The target was the pyrroloquinoline quinone biosynthesis protein PqqD from candidate division MSBL1.

Target sequence: MELSKHAKVRMEKFGAVIFDTLKEDVFTTNEQGAEIVQLLQNGKSQREIIEELTNRYDENHDDIASDVNNFLDELAEKEILVGVE

Starting minibinder sequence: MEEIKELKKKIKKLRKLLKELKDEFDQEEAERFKEIIDFIDDEDEEVLLLLAFLKDYIEELKKKVDPEEFKRKVARIVKAVLKKIKEIKEEENQ

The predicted pose of the binder on its target:
Amino acid sequence: MELSKHAKVRMEKFGAVIFDTLKEDVFTTNEQGAEIVQLLQNGKSQREIIEELTNRYDENHDDIASDVNNFLDELAEKEILVGVE
Amino acid sequence: MEEIKELKKKIKKLRKLLKELKDEFDQEEAERFKEIIDFIDDEDEEVLLLLAFLKDYIEELKKKVDPEEFKRKVARIVKAVLKKIKEIKEEENQ
């Protein structure tokens, strides 16, 4: 899975903007979403993203995995994330 | 540290940029520039992100595309950003 080639991202620590240059739609994320997007840009898999965030936040692994899965599903629905599954 | 303070400085420069550009656009498009300017001082972090992105993207387009394509793309991104800001404001009121 990877970000669409049409996605432009402006990253900040507290969030990000994702612009789809094909559909000309803009989306925003919070800090956790921005971290997930950054890891996607670095070529990380879903499993690797879950592992890194679980280590960062000292939270329940299943809660982190659910949050990551829901966010990735949202990006896939918006066609910002491609090659899912 | 006040990273948001740096973003607000960048966003205030967007006001000048949009005022300089609006005379090159038609009345409907220029009106959207005025609406964006009304949000320059907004405190919502999502709005700050969108406005900072808008400034950066307009500056990028100046360097990458010819004047006719620049005007078309700027009009489209301003419309998209304004729509998103309005959606954010409507959700805050619900």

All structures and binding outcomes here were predicted by computation, and none was tested by experiment.

The p.Arg76Tyr variant, modelled in complex with the target, was seemingly a weaker binder than the starting design. Arg76, on the binder's fourth helix, had packed against target Glu24 and formed a salt bridge with it. Tyrosine kept the packing and hydrogen-bonded to the backbone of Glu24, but a neutral ring probably could not make up for the lost charge pair. Binder Glu46 and Lys84 also stopped packing against target Thr28 and Val26, respectively. The starting design remained the incumbent.

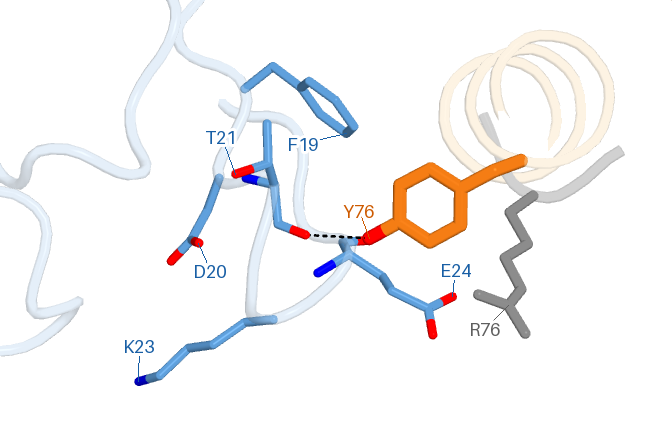
The p.Arg76Tyr change near target Phe19 and Glu24, with the old side chain in gray, the new one in orange and target residues in blue. Dashes in these pictures mark polar contacts in a single prediction; the discussion ignores those that don't recur across predictions.

The combination p.Leu49Trp + p.Arg76Tyr was predicted to be highly detrimental to binding. Leu49, on the third helix, had nestled against target Glu12, Phe14, Gly15 and Ala16, but the variant could not be placed reliably on the target. Since Tyr76 alone had cost less, the bulky tryptophan plausibly added to the damage by crowding a snug site. Neither change was kept.

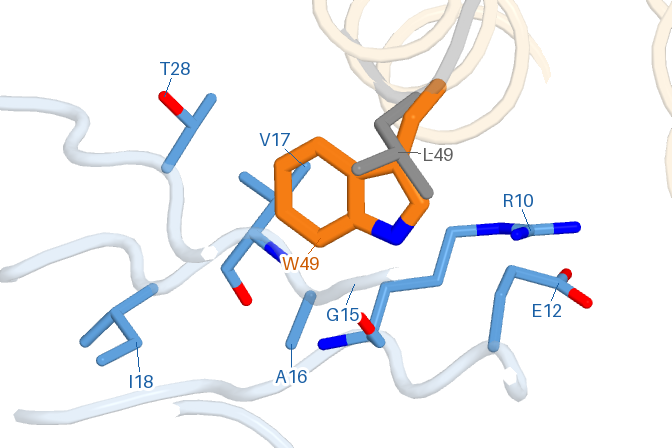
The p.Leu49Trp change, laid onto the earlier design's pose, near target Glu12, Gly15, Ala16 and Val17.

In the model, p.Leu50Val + p.Arg72Ile made the binder stickier toward the target. Leu50, on the third helix, had packed against target Val17, Val26 and Thr28, which the shorter valine only grazed. Position 72, on the fourth helix, had no lasting contact before or after. Meanwhile, binder Phe53 gained packing against target Lys8, and binder Lys84 against Thr28. A smaller residue at 50 may have let the helices settle more closely, although the two changes were not tested apart. Both were carried forward in the new incumbent.

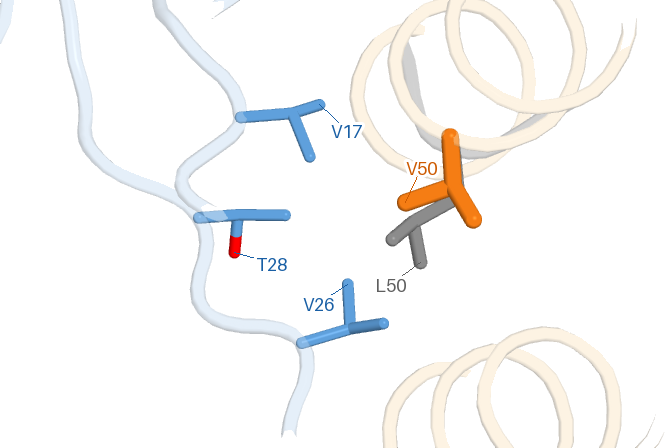
The p.Leu50Val change beside target Val17, Val26 and Thr28.

Given p.Leu7Arg + p.Lys10Tyr, the binder was expected to bind far less readily. On its first helix, Leu7 had packed against target Glu12 and Phe14, while Lys10 had lain near the like charge of target Arg10. The variant had no dependable placement, so its new contacts could not be read. Losing a greasy partner for Phe14 may have outweighed any relief of repulsion, but either change could have been responsible. The incumbent stood.

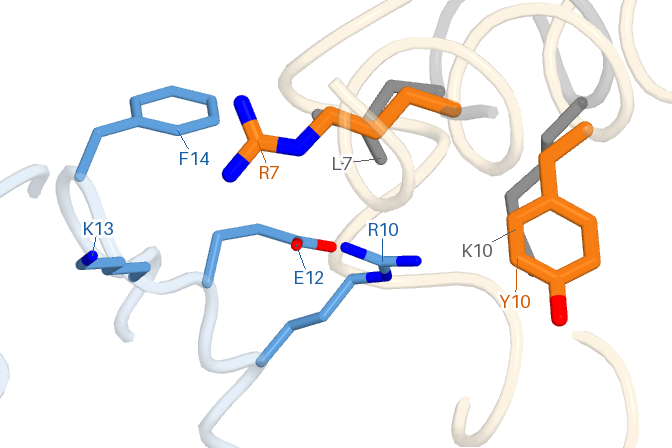
The p.Leu7Arg + p.Lys10Tyr changes, laid onto the earlier design's pose, near target Arg10, Glu12 and Phe14.

The p.Glu3Arg + p.Arg76Glu variant was, by prediction, a much weaker binder and was discarded. Glu76 still packed against target Glu24, but set acid beside acid where there had been a salt bridge. On the first helix, Glu3 had rested on target Lys13, whereas Arg3 rested on Phe14. Binder Ile4 and Glu45 lost their hold on Phe14, and Leu7 lost Glu12. New contacts, including a salt bridge from binder Lys83 to target Asp25, apparently did not offset the disturbance at both sites.

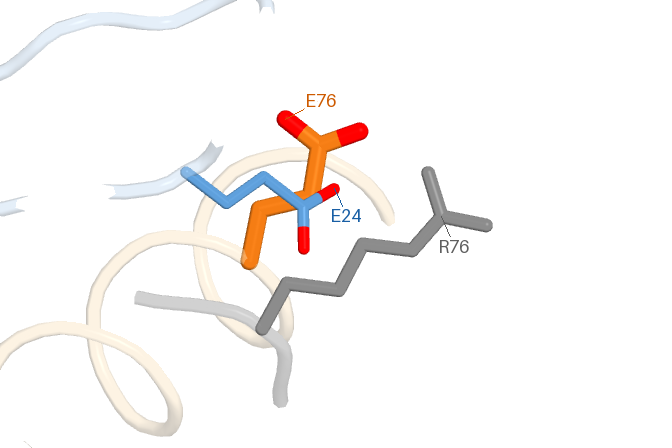
The p.Arg76Glu change beside target Glu24.

Relative to the incumbent, p.Leu49Gly was computed to be severely detrimental to binding. Having no side chain, glycine only brushed the target around Glu12 and Phe14, where leucine had fitted closely. Binder Ile4 and Leu7 also came away from Phe14, although Glu46 picked it up. The change probably left a hollow in the interface, and glycine's flexibility may have weakened the helix as well. Leucine was retained.

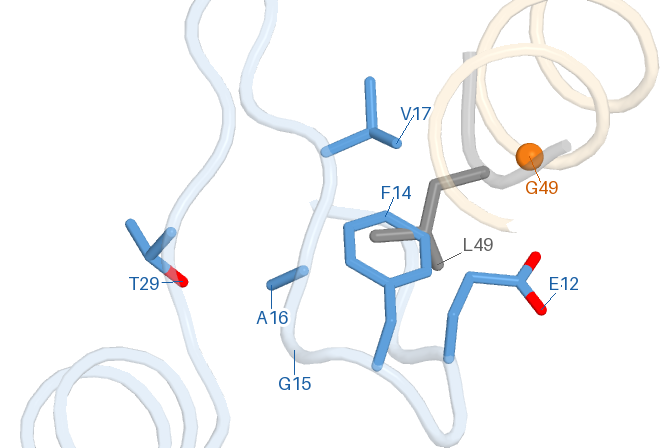
The p.Leu49Gly change near target Glu12, Phe14, Gly15 and Ala16.

The pair p.Ile4Val + p.Arg76Glu left the modelled binder less sticky and was set aside. Ile4, on the first helix, had packed against target Phe14, but valine, one carbon smaller, made no steady contact. Glu76 again replaced the salt bridge to target Glu24 with a meeting of like charges. Both effects looked unfavorable, and their shares could not be separated.

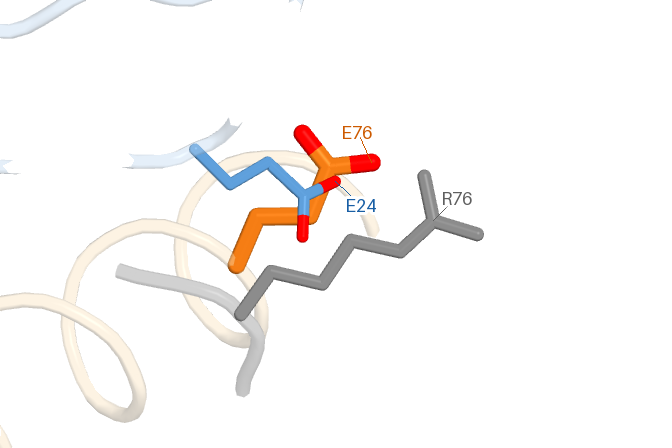
The p.Arg76Glu change next to target Glu24.

With p.Tyr57Glu, the binder was predicted to bind less readily. Tyr57, on the third helix, had lain against target Lys8 and Phe19. Glutamate packed against Lys8 and Arg10 and formed salt bridges with both, but gave up Phe19. Nearby, binder Lys10 paired with target Glu12, while binder Asp56 came close to that same acid. Exposed salt bridges compete with water, and these probably repaid less than an aromatic ring covering Phe19. Tyrosine stayed.

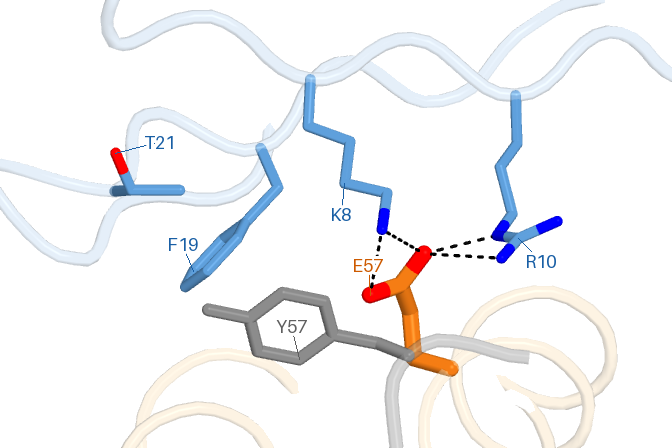
The p.Tyr57Glu change among target Lys8, Arg10 and Phe19.

Modelled with the target, the p.Val50Ala variant appeared to be a weaker binder than the incumbent. Valine had lightly touched target Val17, Val26 and Thr28, whereas alanine grazed only Val17, and binder Phe53 lost its packing against target Lys8. Together with the earlier move from leucine, this suggested a preference for intermediate size, with alanine too small to fill the space. Valine was kept.

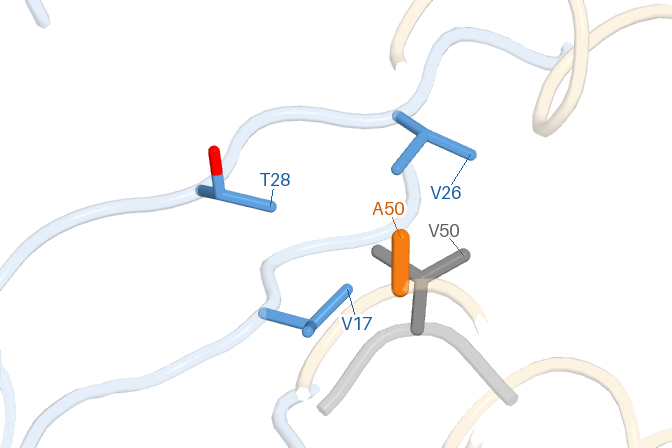
The p.Val50Ala change facing target Val17, Val26 and Thr28.

The change p.Lys84Tyr was likely, on the prediction, to be detrimental to binding. Lys84, on the fourth helix, had packed against target Val26 and Thr28. Tyrosine kept these contacts, reached Phe27 and hydrogen-bonded to both the backbone and side chain of Thr28. However, binder Glu46 stopped packing against Thr28, which Leu49 now touched. The ring may have disturbed its neighbors, so a richer set of local contacts did not yield a better interface. It was not adopted.

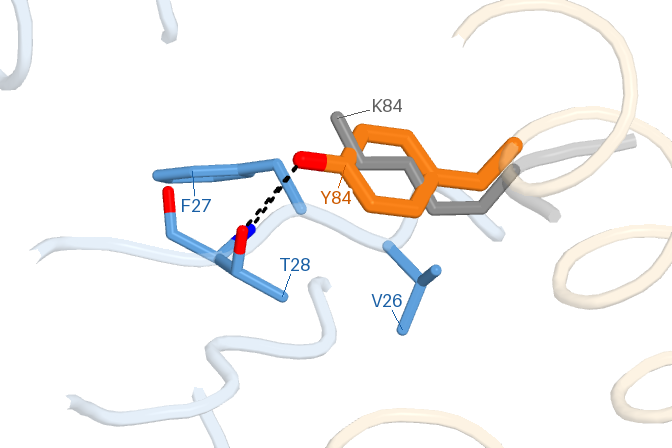
The p.Lys84Tyr change beside target Val26, Phe27 and Thr28.

Introducing p.Lys84Arg made the binder about as sticky as before in the model. Arginine kept the packing against target Val26 and traded packing on Thr28 for a hydrogen bond, while binder Lys83 gained a salt bridge to target Asp25. Like lysine, arginine offers a long, flexible stem and a positive tip, which probably explained the tolerance. With no clear gain, the incumbent kept lysine.

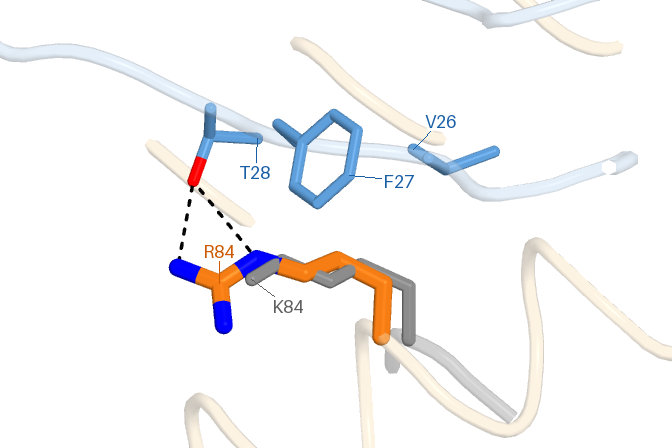
The p.Lys84Arg change beside target Val26, Phe27 and Thr28.

Carrying p.Lys84Ile, the binder was expected to bind much less readily. Isoleucine packed against target Val26 but no longer reached Thr28, and binder Glu46 lost its packing there too. That second loss had occurred with tyrosine but not with arginine. The position thus seemed to suit a long, basic side chain that left the arrangement around Thr28 intact, and the short, branched replacement was rejected.

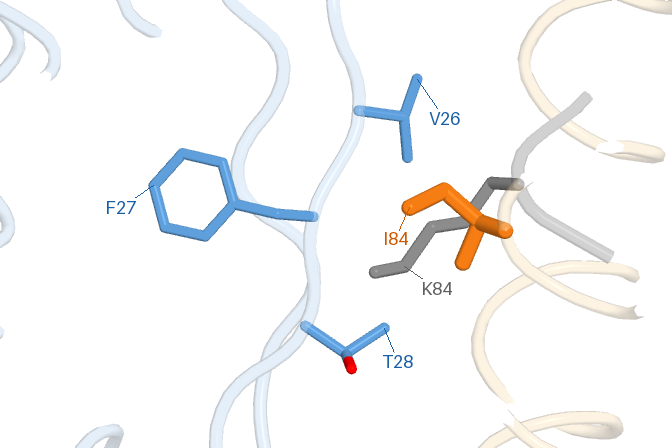
The p.Lys84Ile change beside target Val26, Phe27 and Thr28.

The p.Phe53His variant emerged from modelling as a far weaker binder. Phe53, in the middle of the third helix's binding face, had packed against target Lys8, Arg10, Val17 and Phe19. Histidine kept all but Lys8 and added a hydrogen bond to Glu12, but binder Asp56 lost its salt bridge to target Arg10. A smaller, more polar ring was probably a poor cover for hydrophobic Val17 and Phe19. Phenylalanine remained.

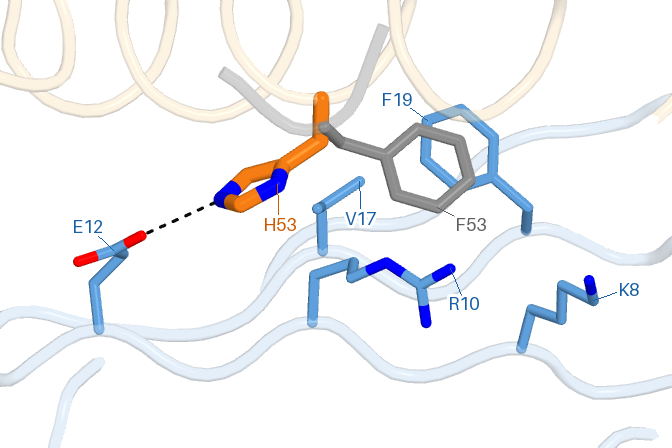
The p.Phe53His change among target Lys8, Arg10, Glu12, Val17 and Phe19.

Against the incumbent, p.Ile4Pro + p.Lys84Arg was predicted to be detrimental to binding. Arg84 packed against target Val26 and Thr28 and hydrogen-bonded to the latter, while Pro4 lost the contact that isoleucine had made with target Phe14. Binder Met1 and Glu2 found new partners, suggesting that the start of the chain had shifted. Because Arg84 alone had been neutral, the likelier cause was proline, which can also distort a helix. The pair was dropped.

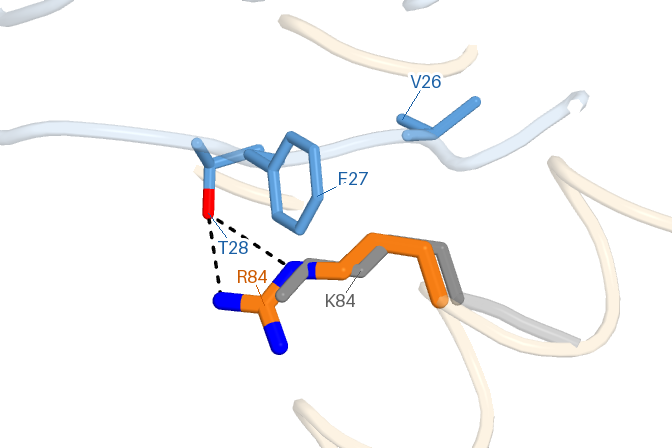
The p.Lys84Arg change near target Val26, Phe27 and Thr28.

The change p.Met1Ser rendered the binder stickier in the prediction. Neither methionine nor serine made steady contact with the target from this position in the binder's N-terminal loop. The only new contact was distant, with binder Val50 now packing against target Val26. Serine can cap the start of a helix and may have helped indirectly, but the contacts did not establish a cause. This variant became the incumbent.

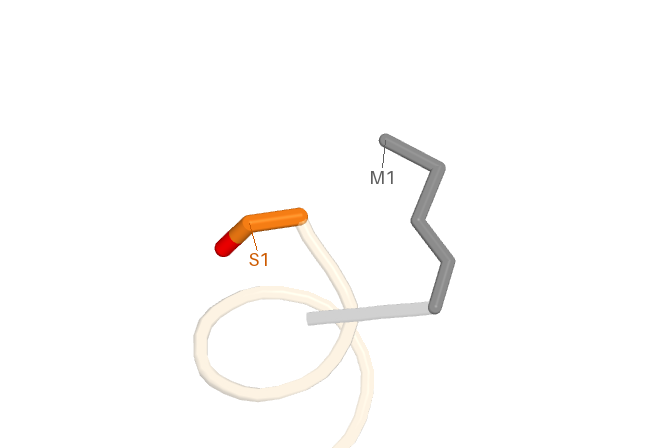
The p.Met1Ser change, with the old binder laid onto the new pose and no target residue close enough to be drawn.

Once given p.Leu7Arg + p.Leu49Met, the binder was computed to bind less readily. Arg7 formed a salt bridge with target Glu12 in place of leucine's packing against Glu12 and Phe14. Met49 kept Glu12 and Gly15 and extended to Ala16, Val17 and Thr28, but it too left Phe14. Uncovering that aromatic ring from both positions plausibly cost more than the new contacts returned. Both leucines were retained.

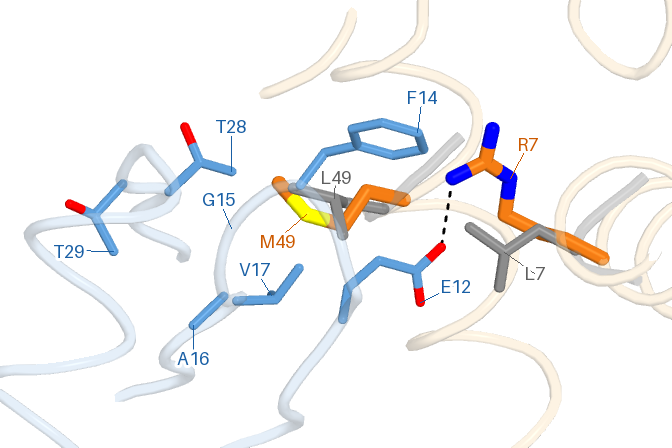
The p.Leu7Arg + p.Leu49Met changes near target Glu12, Phe14, Gly15, Val17 and Thr28.

The p.Glu60Lys + p.Arg76Ser variant, in its modelled complex, looked to be a weaker binder. Glu60, on the third helix, had formed a salt bridge with target Lys8, whereas lysine made no lasting contact. Ser76 offered target Glu24 only a hydrogen bond in place of packing and a salt bridge. Binder Val50 also lost Val26. The missing charge pairs probably outweighed a new one between binder Lys83 and target Asp25, though neither change was isolated. The incumbent was unchanged.

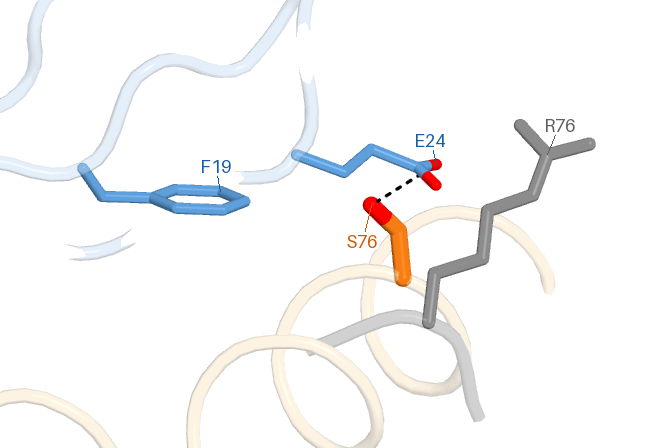
The p.Arg76Ser change near target Phe19 and Glu24.

Compared with the incumbent, p.Ala52Gln was predicted to be strongly detrimental to binding. Ala52, on the third helix, had only skimmed target Arg10, and glutamine skimmed Arg10 and Glu12. So small a difference in contacts did not explain the size of the loss, although the longer side chain may have been hard to accommodate. Alanine was kept.

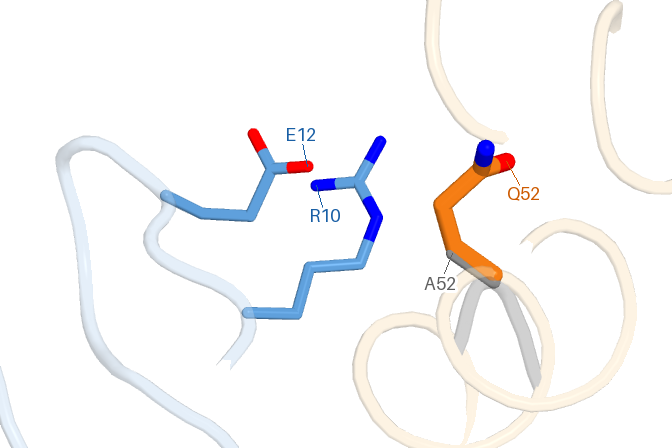
The p.Ala52Gln change near target Arg10 and Glu12.

The best design overall carried p.Met1Ser + p.Leu50Val + p.Arg72Ile. Its interface was modelled with confidence, and it was predicted to bind far better than the starting design.

Final sequence: SEEIKELKKKIKKLRKLLKELKDEFDQEEAERFKEIIDFIDDEDEEVLLVLAFLKDYIEELKKKVDPEEFKIKVARIVKAVLKKIKEIKEEENQ

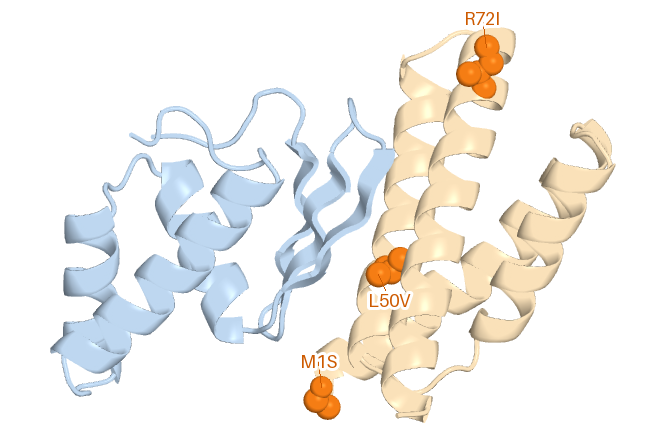
The final complex, with the target in pale blue, the binder in pale orange and the side chains that differ from the start as orange spheres.

For this target, the predictions favored hydrophobic cover over the exposed strands and the Phe14 loop. Binder Phe53 and Tyr57 supplied aromatic rings against the patch around target Val17 and Phe19, supported by Ile77. Binder Ile4, Leu7 and Leu49 gathered around target Phe14, and every variant that altered one of them fared worse. Size appeared to matter as well, with leucine preferred at 49, valine at 50 and alanine at 52.

Around this core, the predictions favored complementary charges: binder Arg76 against target Glu24, Asp56 against Arg10, and Glu60 against Lys8. Near target Val26 and Thr28, they favored lysine or arginine at binder position 84, with Glu46 packing against and hydrogen-bonding to Thr28. Serine at position 1 was favored without touching the target, while the contribution of Ile72 remained unresolved.

The changes to avoid, by these predictions, were those that uncovered Phe14, made the aromatic positions more polar, hollowed out or overfilled the third helix's binding face, or removed the positive charge facing Glu24. New hydrogen bonds and salt bridges did not compensate when they came at the expense of established packing.